# Substitutions in a minibinder against an Actinomycetota response regulator

The target is a response regulator transcription factor from Actinomycetota, or possibly one domain of it.

Target sequence: MERAIRVLLVEDNDVYRLSLEFLLDRYDGLEVVGSVAMGSAAATACSELEADVVVIDYRLPDMDGSEVAAELRERCLEASVVFLSASAGRDETAAARAAGVALVRKDEGVEVLVGAVRAAMEG

Starting binder sequence: QSRNGKYRRVQRDYFALLESQGLKISPERRRLAEEIIDDVLEEVLEDPESDFSVPEPWTPENAEEQAIKLLRKVLRKSARVEAERRQ

Predicted starting complex, target first:
Amino acid sequence: MERAIRVLLVEDNDVYRLSLEFLLDRYDGLEVVGSVAMGSAAATACSELEADVVVIDYRLPDMDGSEVAAELRERCLEASVVFLSASAGRDETAAARAAGVALVRKDEGVEVLVGAVRAAMEG
Amino acid sequence: QSRNGKYRRVQRDYFALLESQGLKISPERRRLAEEIIDDVLEEVLEDPESDFSVPEPWTPENAEEQAIKLLRKVLRKSARVEAERRQ
């Protein structure tokens, strides 16, 4: 069995972020190595924590998910990206499609996100 | 007996369970989790469609199961409130 997938969460909603961090840690093969509330902190955290997958709320107070993903492509090359969206609107859906990454609705339940994280690591 | 007594017992045992499972919880994250649990417990204990209950006897195993059920509800509710505000 391979080592645990190292997950970084980028999410400004404190309630959602804490709940998700706890729930994800319960899944075999996943490890939440950190979480940050601001998009501007994501690339540094990803590199320092050596994240395998970065789960990004598309709408953050300082940036959108596309801007974060672009920084990650330059500063955390090994990491895969999964977007979270509360609304899954046209902009968010188009951005995920253009980036070739999964978009998960925040209200679909943690199992859908776990599946997306695992899929991001399959080659 | 009282609703507050049930909440305090659930919270105490929930955090004891987390620590017994090796999860480190900072004082700040604990305070946030306590506030979330209080808010959600008021709602789910008053909701006739809720499957949440305070188990008797309270064991480490059923405390974790109830905590997971509670946090799944919190997760979905937080996401739906956020979606409504951003529209």

All structures and effects described here are computed predictions, and no binding has been measured.

## R29T

Engineered into the starting design, R29T greatly tightens predicted binding. With Arg29, the binder has no reliable placement on the target. Thr29, in its second helix, hydrogen-bonds to target Asp14 and rests against target Leu18, suggesting that a compact side chain fits where a long one cannot. This variant becomes the reference, the best design so far, on which further substitutions are made and judged.

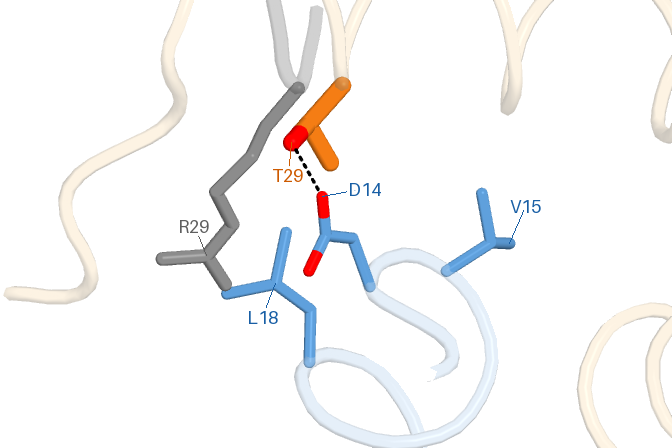
R29T, with the old binder overlaid on the new pose, the old side chain gray, the new one orange, and target Asp14, Val15 and Leu18 blue. Each close-up shows one of several predicted models, with close polar atoms joined by dashes; some don't hold up in repeat predictions, and the text doesn't count them.

## L71A/L75F

Following L71A/L75F, the modelled complex is more stable. In the binder's third helix, Ala71 keeps the leucine's contact with target Phe22 and exchanges target Ser19 for Leu23. Phe75 retains target Tyr16, Ser19, Leu20 and Leu23 and adds Val110. The helix may sit better on this largely hydrophobic surface, although neither substitution can be credited alone. Both enter the reference.

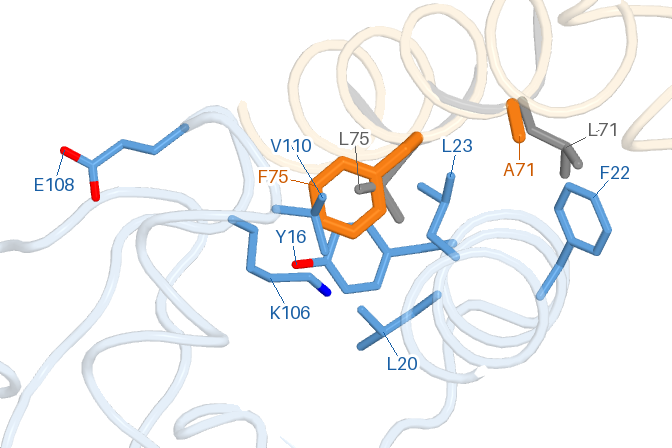
L71A/L75F among target Tyr16, Leu20, Phe22, Leu23 and Val110.

## I36W

With I36W, predicted binding drops sharply. Ile36, in the second helix, lies against target Val15, whereas the tryptophan variant cannot be placed reliably. The indole ring is probably too large for this space, and the reference keeps isoleucine.

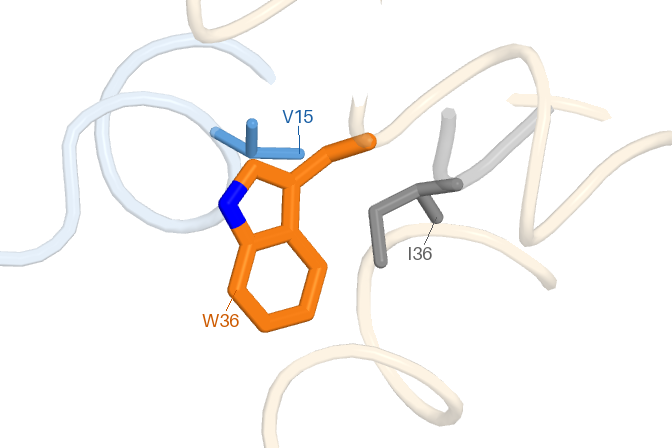
I36W beside target Val15.

## A33K

Where A33K is made, the binder's computed affinity falls steeply. Ala33, one turn from binder Ile36, also meets target Val15. Lysine leaves no dependable binding mode, plausibly because a long, charged chain is ill suited to a close nonpolar contact. Alanine stays.

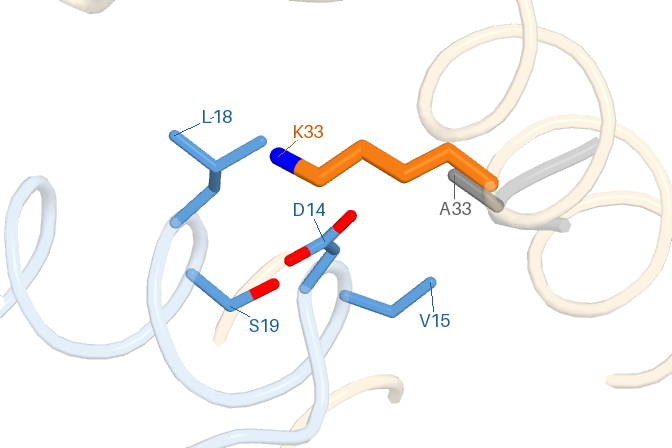
A33K near target Asp14, Val15, Leu18 and Ser19.

## R86Y

R86Y leaves predicted binding about unchanged. Near the binder's C-terminus, Arg86 lies against target Arg59 and hydrogen-bonds to its backbone. Tyrosine loses that bond but touches target Arg59 and Ala86, apparently an even trade. It is not carried forward.

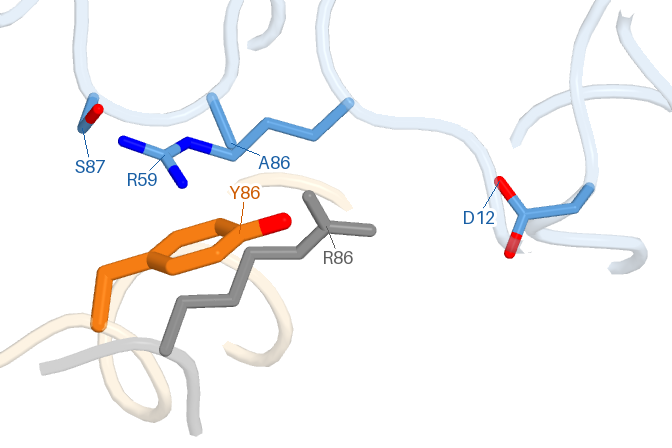
R86Y near target Arg59 and Ala86.

## L17M/L18S/I25L

Introduced into the reference, L17M/L18S/I25L greatly loosens predicted binding. Binder Leu17 and Leu18, in the first helix, contact target Phe22, while binder Leu18 and the loop residue Ile25 cover target Leu18. The variant has no trustworthy placement and is set aside. Lost hydrophobic cover from the serine is a likely cause, but the three effects are not separated.

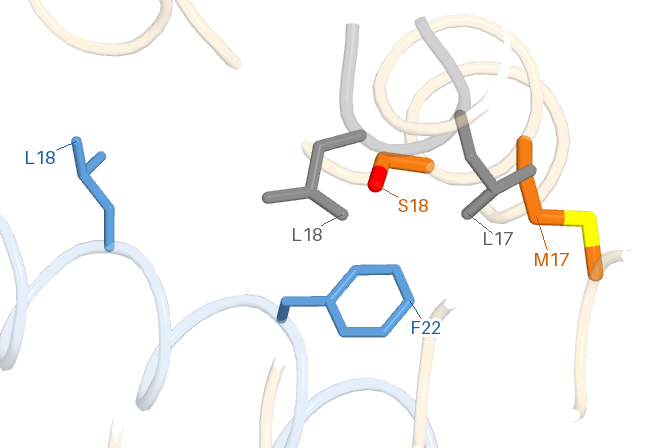
L17M and L18S beside target Leu18 and Phe22.

## I68Y

After I68Y, the modelled complex is about equally stable. This third-helix position stays against target Arg26 and trades target Phe22 for Leu23. Target Arg26 loses its bonds to binder Gln21 and Glu64 but gains a salt bridge with binder Glu65, which may compensate. The reference keeps Ile68.

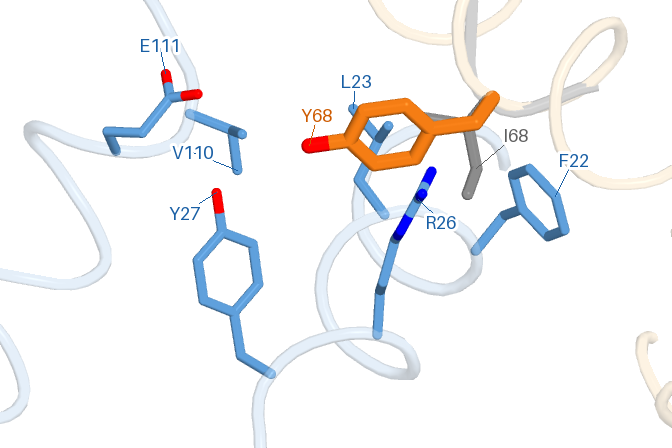
I68Y among target Phe22, Leu23, Arg26 and Tyr27.

## V74P/E82S

Predicted binding goes far down with V74P/E82S. In the reference, Val74 grazes target Val15 and Ser19, and Glu82 hydrogen-bonds to target Asn13 and forms a salt bridge with target Lys106. The variant docks differently, with Pro74 against target Val33 and Ser82 lacking a consistent partner. Proline may distort the third helix, serine may be too short for those polar bonds, or both. Neither is kept.

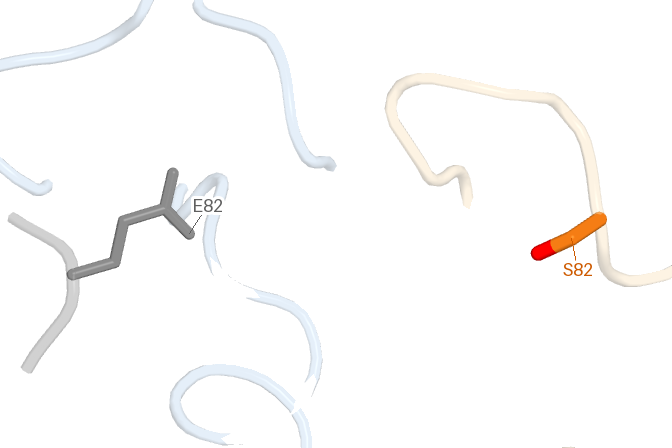
E82S, with the old binder overlaid on the new pose and no target residue near enough to draw.

## L32E

Where L32E is made, expected affinity is roughly preserved. Leu32, in the second helix, only brushes target Val15. Glutamate sits near the like-charged target Asp14 without evident cost, suggesting a peripheral position. The reference is unchanged.

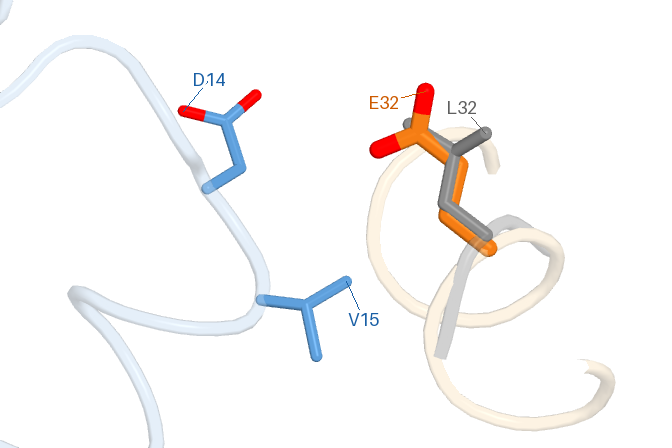
L32E near target Asp14 and Val15.

## S78M

S78M greatly weakens predicted binding. In the third helix, Ser78 sits against target Val15 and Tyr16 and makes a backbone hydrogen bond to target Asn13. Methionine keeps both neighbours but loses the bond. Although some contacts form elsewhere, binder Ile36 leaves target Val15, and binder Phe75 leaves target Leu23 and Val110. The longer side chain seems to wedge the surfaces apart, so serine stays.

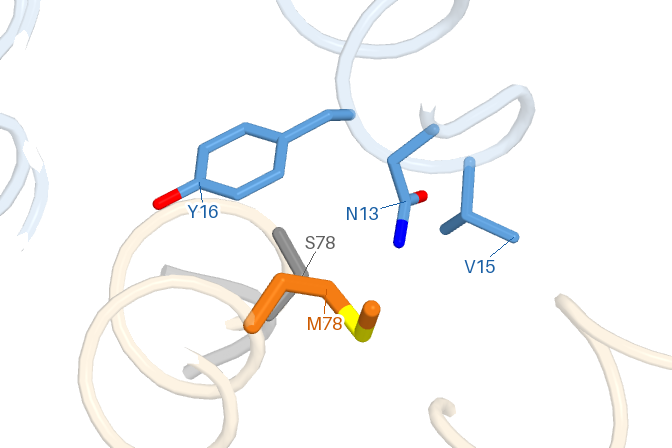
S78M beside target Asn13, Val15 and Tyr16.

## L18Q/L23Q

Built into the reference, L18Q/L23Q loosens predicted binding. Binder Gln18 still meets target Leu18 and Phe22. In the binder's loop, Gln23 keeps target Leu18 and hydrogen-bonds to its backbone, but loses target Glu21 and Phe22. Polar amides probably cover this hydrophobic patch less well than the leucines, which are retained.

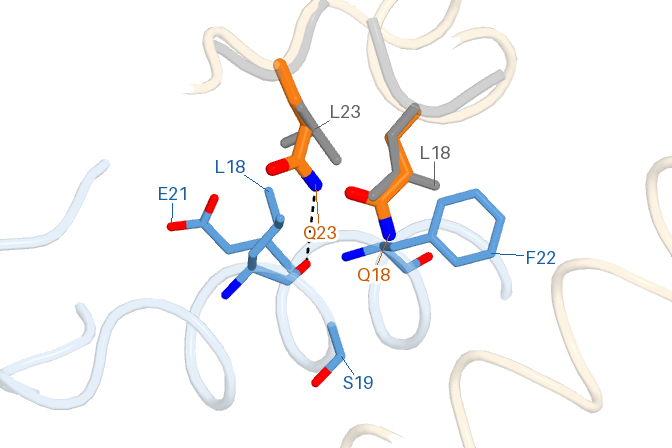
L18Q/L23Q near target Leu18, Glu21 and Phe22.

## L32S/P55D/F75L

Following L32S/P55D/F75L, the complex is predicted to be more stable. Ser32 only skims target Asp14 and Val15, and loop position 55 has no lasting target contact before or after. Leu75, the starting residue restored, meets the same target residues as phenylalanine. The contacts do not explain the gain. All three substitutions enter the reference.

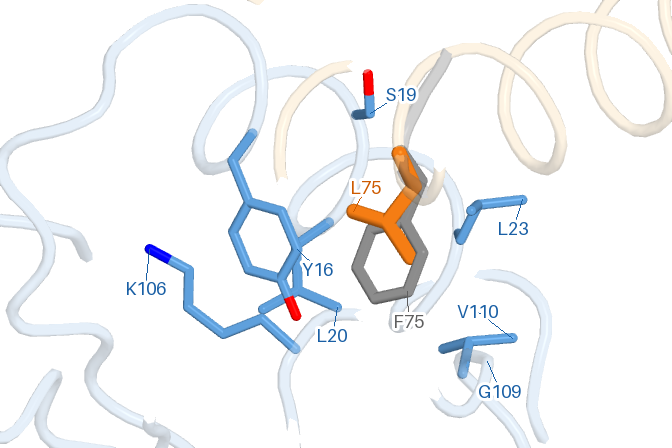
F75L among target Tyr16, Ser19, Leu20, Leu23 and Val110.

## T29I/E64Q

With T29I/E64Q, computed binding stays about level. Ile29 still touches target Asp14 but loses the hydrogen bond and the contact with target Leu18. In the third helix, Gln64 replaces a salt bridge to target Arg26 with a glancing contact. Neither polar bond appears essential, which supports size as the advantage of Thr29 over arginine. The pair is not adopted.

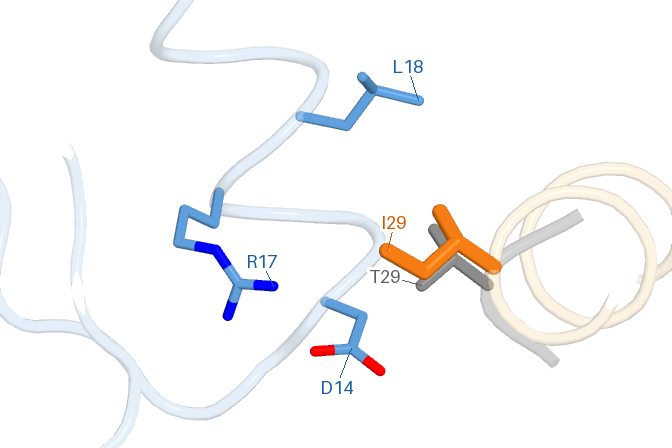
T29I near target Asp14, Arg17 and Leu18.

## A33S

Where A33S is made, predicted affinity is essentially preserved. Serine rests on target Val15 as alanine does. Set beside the lysine result, this suggests that small size matters more here than strict hydrophobicity. The reference keeps alanine.

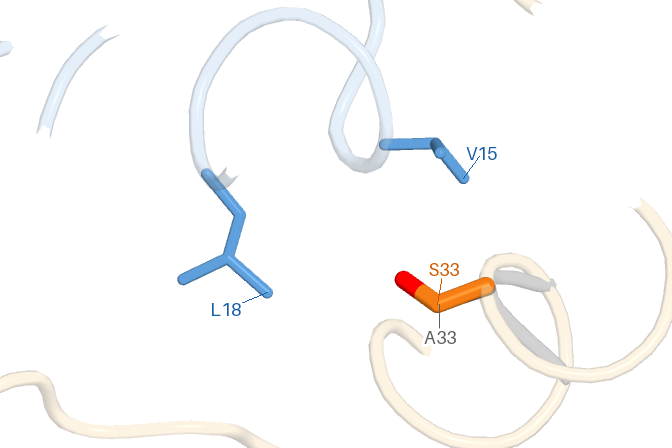
A33S beside target Val15 and Leu18.

## A71S/R72E

A71S/R72E leaves modelled binding much as it is. Ser71 keeps alanine's contacts with target Phe22 and Leu23. Glu72 still lies against target Leu23, but loses arginine's hydrogen bond to target Tyr27 and salt bridge with target Glu111. These bonds may add little, as is common where water competes for them. The reference stands.

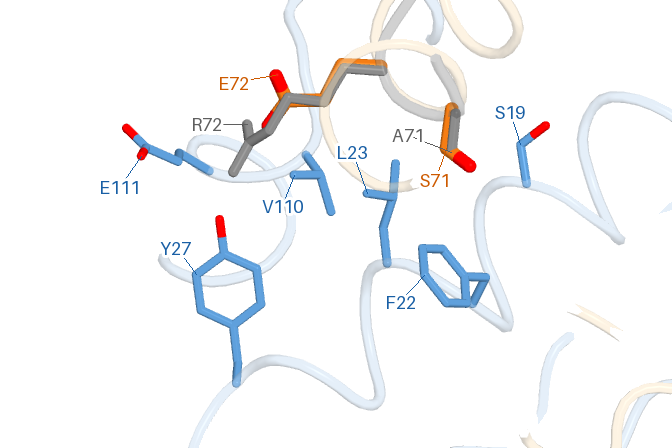
A71S/R72E among target Phe22, Leu23, Tyr27 and Glu111.

## L23F/A71W/R72I

Engineered into the reference, L23F/A71W/R72I greatly loosens predicted binding. Phe23 adds a contact with target Glu21 and Trp71 one with target Ser19, while Ile72 loses arginine's polar bonds and binder Ile36 parts from target Val15. Since the previous variant tolerates losing those bonds, crowding by tryptophan is the likelier cause, though it is not isolated. None is kept.

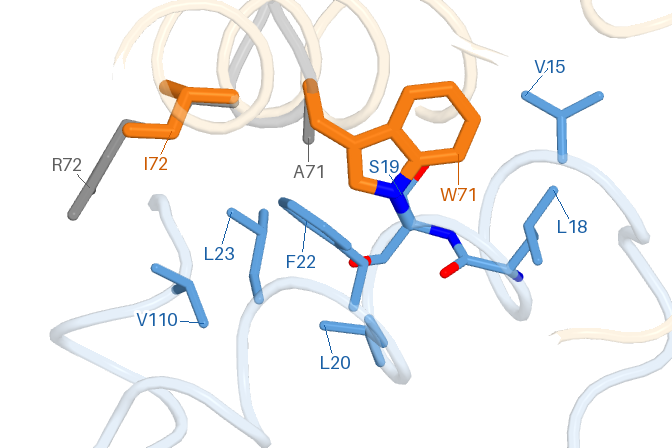
A71W and R72I near target Ser19, Phe22 and Leu23.

## Q21D/L23K/R86A

After Q21D/L23K/R86A, the computed complex is about as stable as before. In the first helix, Asp21 replaces a hydrogen bond to target Arg26 with a salt bridge. Lys23 still covers target Leu18 and Phe22, presumably with its aliphatic stem, and pairs with target Asp25. Each also approaches a like charge, which may offset these gains, and Ala86 gives up target Arg59. The reference is unchanged.

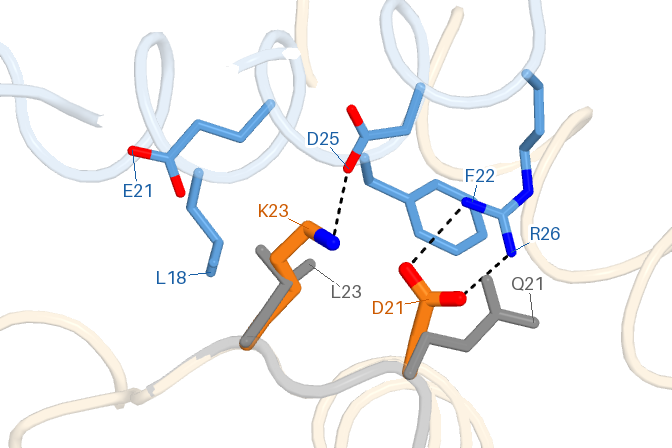
Q21D and L23K near target Leu18, Phe22, Asp25 and Arg26.

## L18F

Predicted binding stays about the same with L18F. Binder Phe18 covers target Leu18 and Phe22 just as leucine does, so either hydrophobic side chain seems to serve. Leucine is retained.

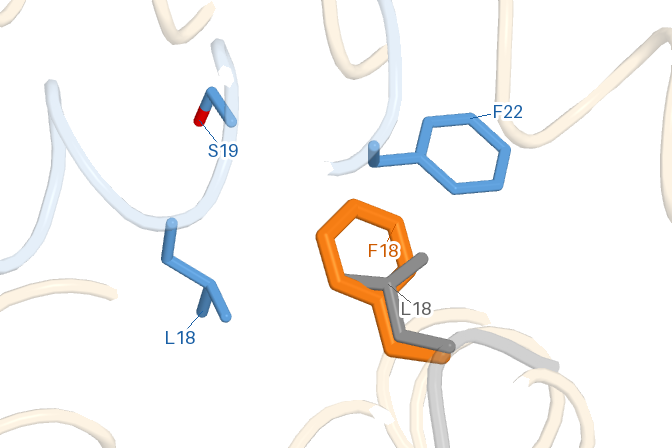
L18F beside target Leu18, Ser19 and Phe22.

## R29T/L32S/P55D/L71A

The best design overall is the reference established by L32S/P55D/F75L, which differs from the start by R29T/L32S/P55D/L71A. Its interface is confidently modelled, and its predicted binding is far stronger than that of the start.

Final binder sequence: QSRNGKYRRVQRDYFALLESQGLKISPETRRSAEEIIDDVLEEVLEDPESDFSVDEPWTPENAEEQAIKLARKVLRKSARVEAERRQ

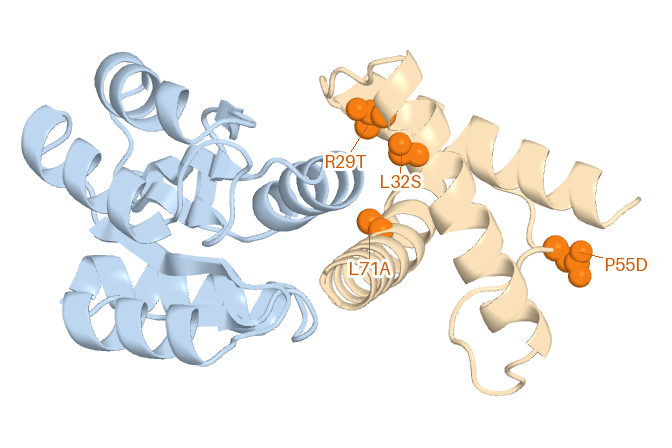
The final complex, with the target pale blue, the binder pale orange and side chains that differ from the start as orange spheres.

The predictions favor hydrophobic cover along the target helix that carries Val15, Tyr16, Leu18, Phe22 and Leu23. Binder Leu17, Leu18, Leu23 and Ile25 cover target Leu18 and Phe22, binder Ile36 meets target Val15, and leucine or phenylalanine at binder position 75 lies among target Tyr16, Leu20, Leu23 and Val110. Between these, compact binder residues are favored: threonine or isoleucine at 29, alanine or serine at 33 and 71, and serine at 78.

Binder Glu82 is worth keeping for its bonds to target Asn13 and Lys106, although it is never changed alone, whereas the polar bonds from binder positions 64, 72 and 86 appear dispensable. The predictions disfavor long or bulky replacements at 29, 33, 36 and 78. On the weaker evidence of combined substitutions, they also disfavor tryptophan at 71, proline at 74 and polar residues at binder position 18.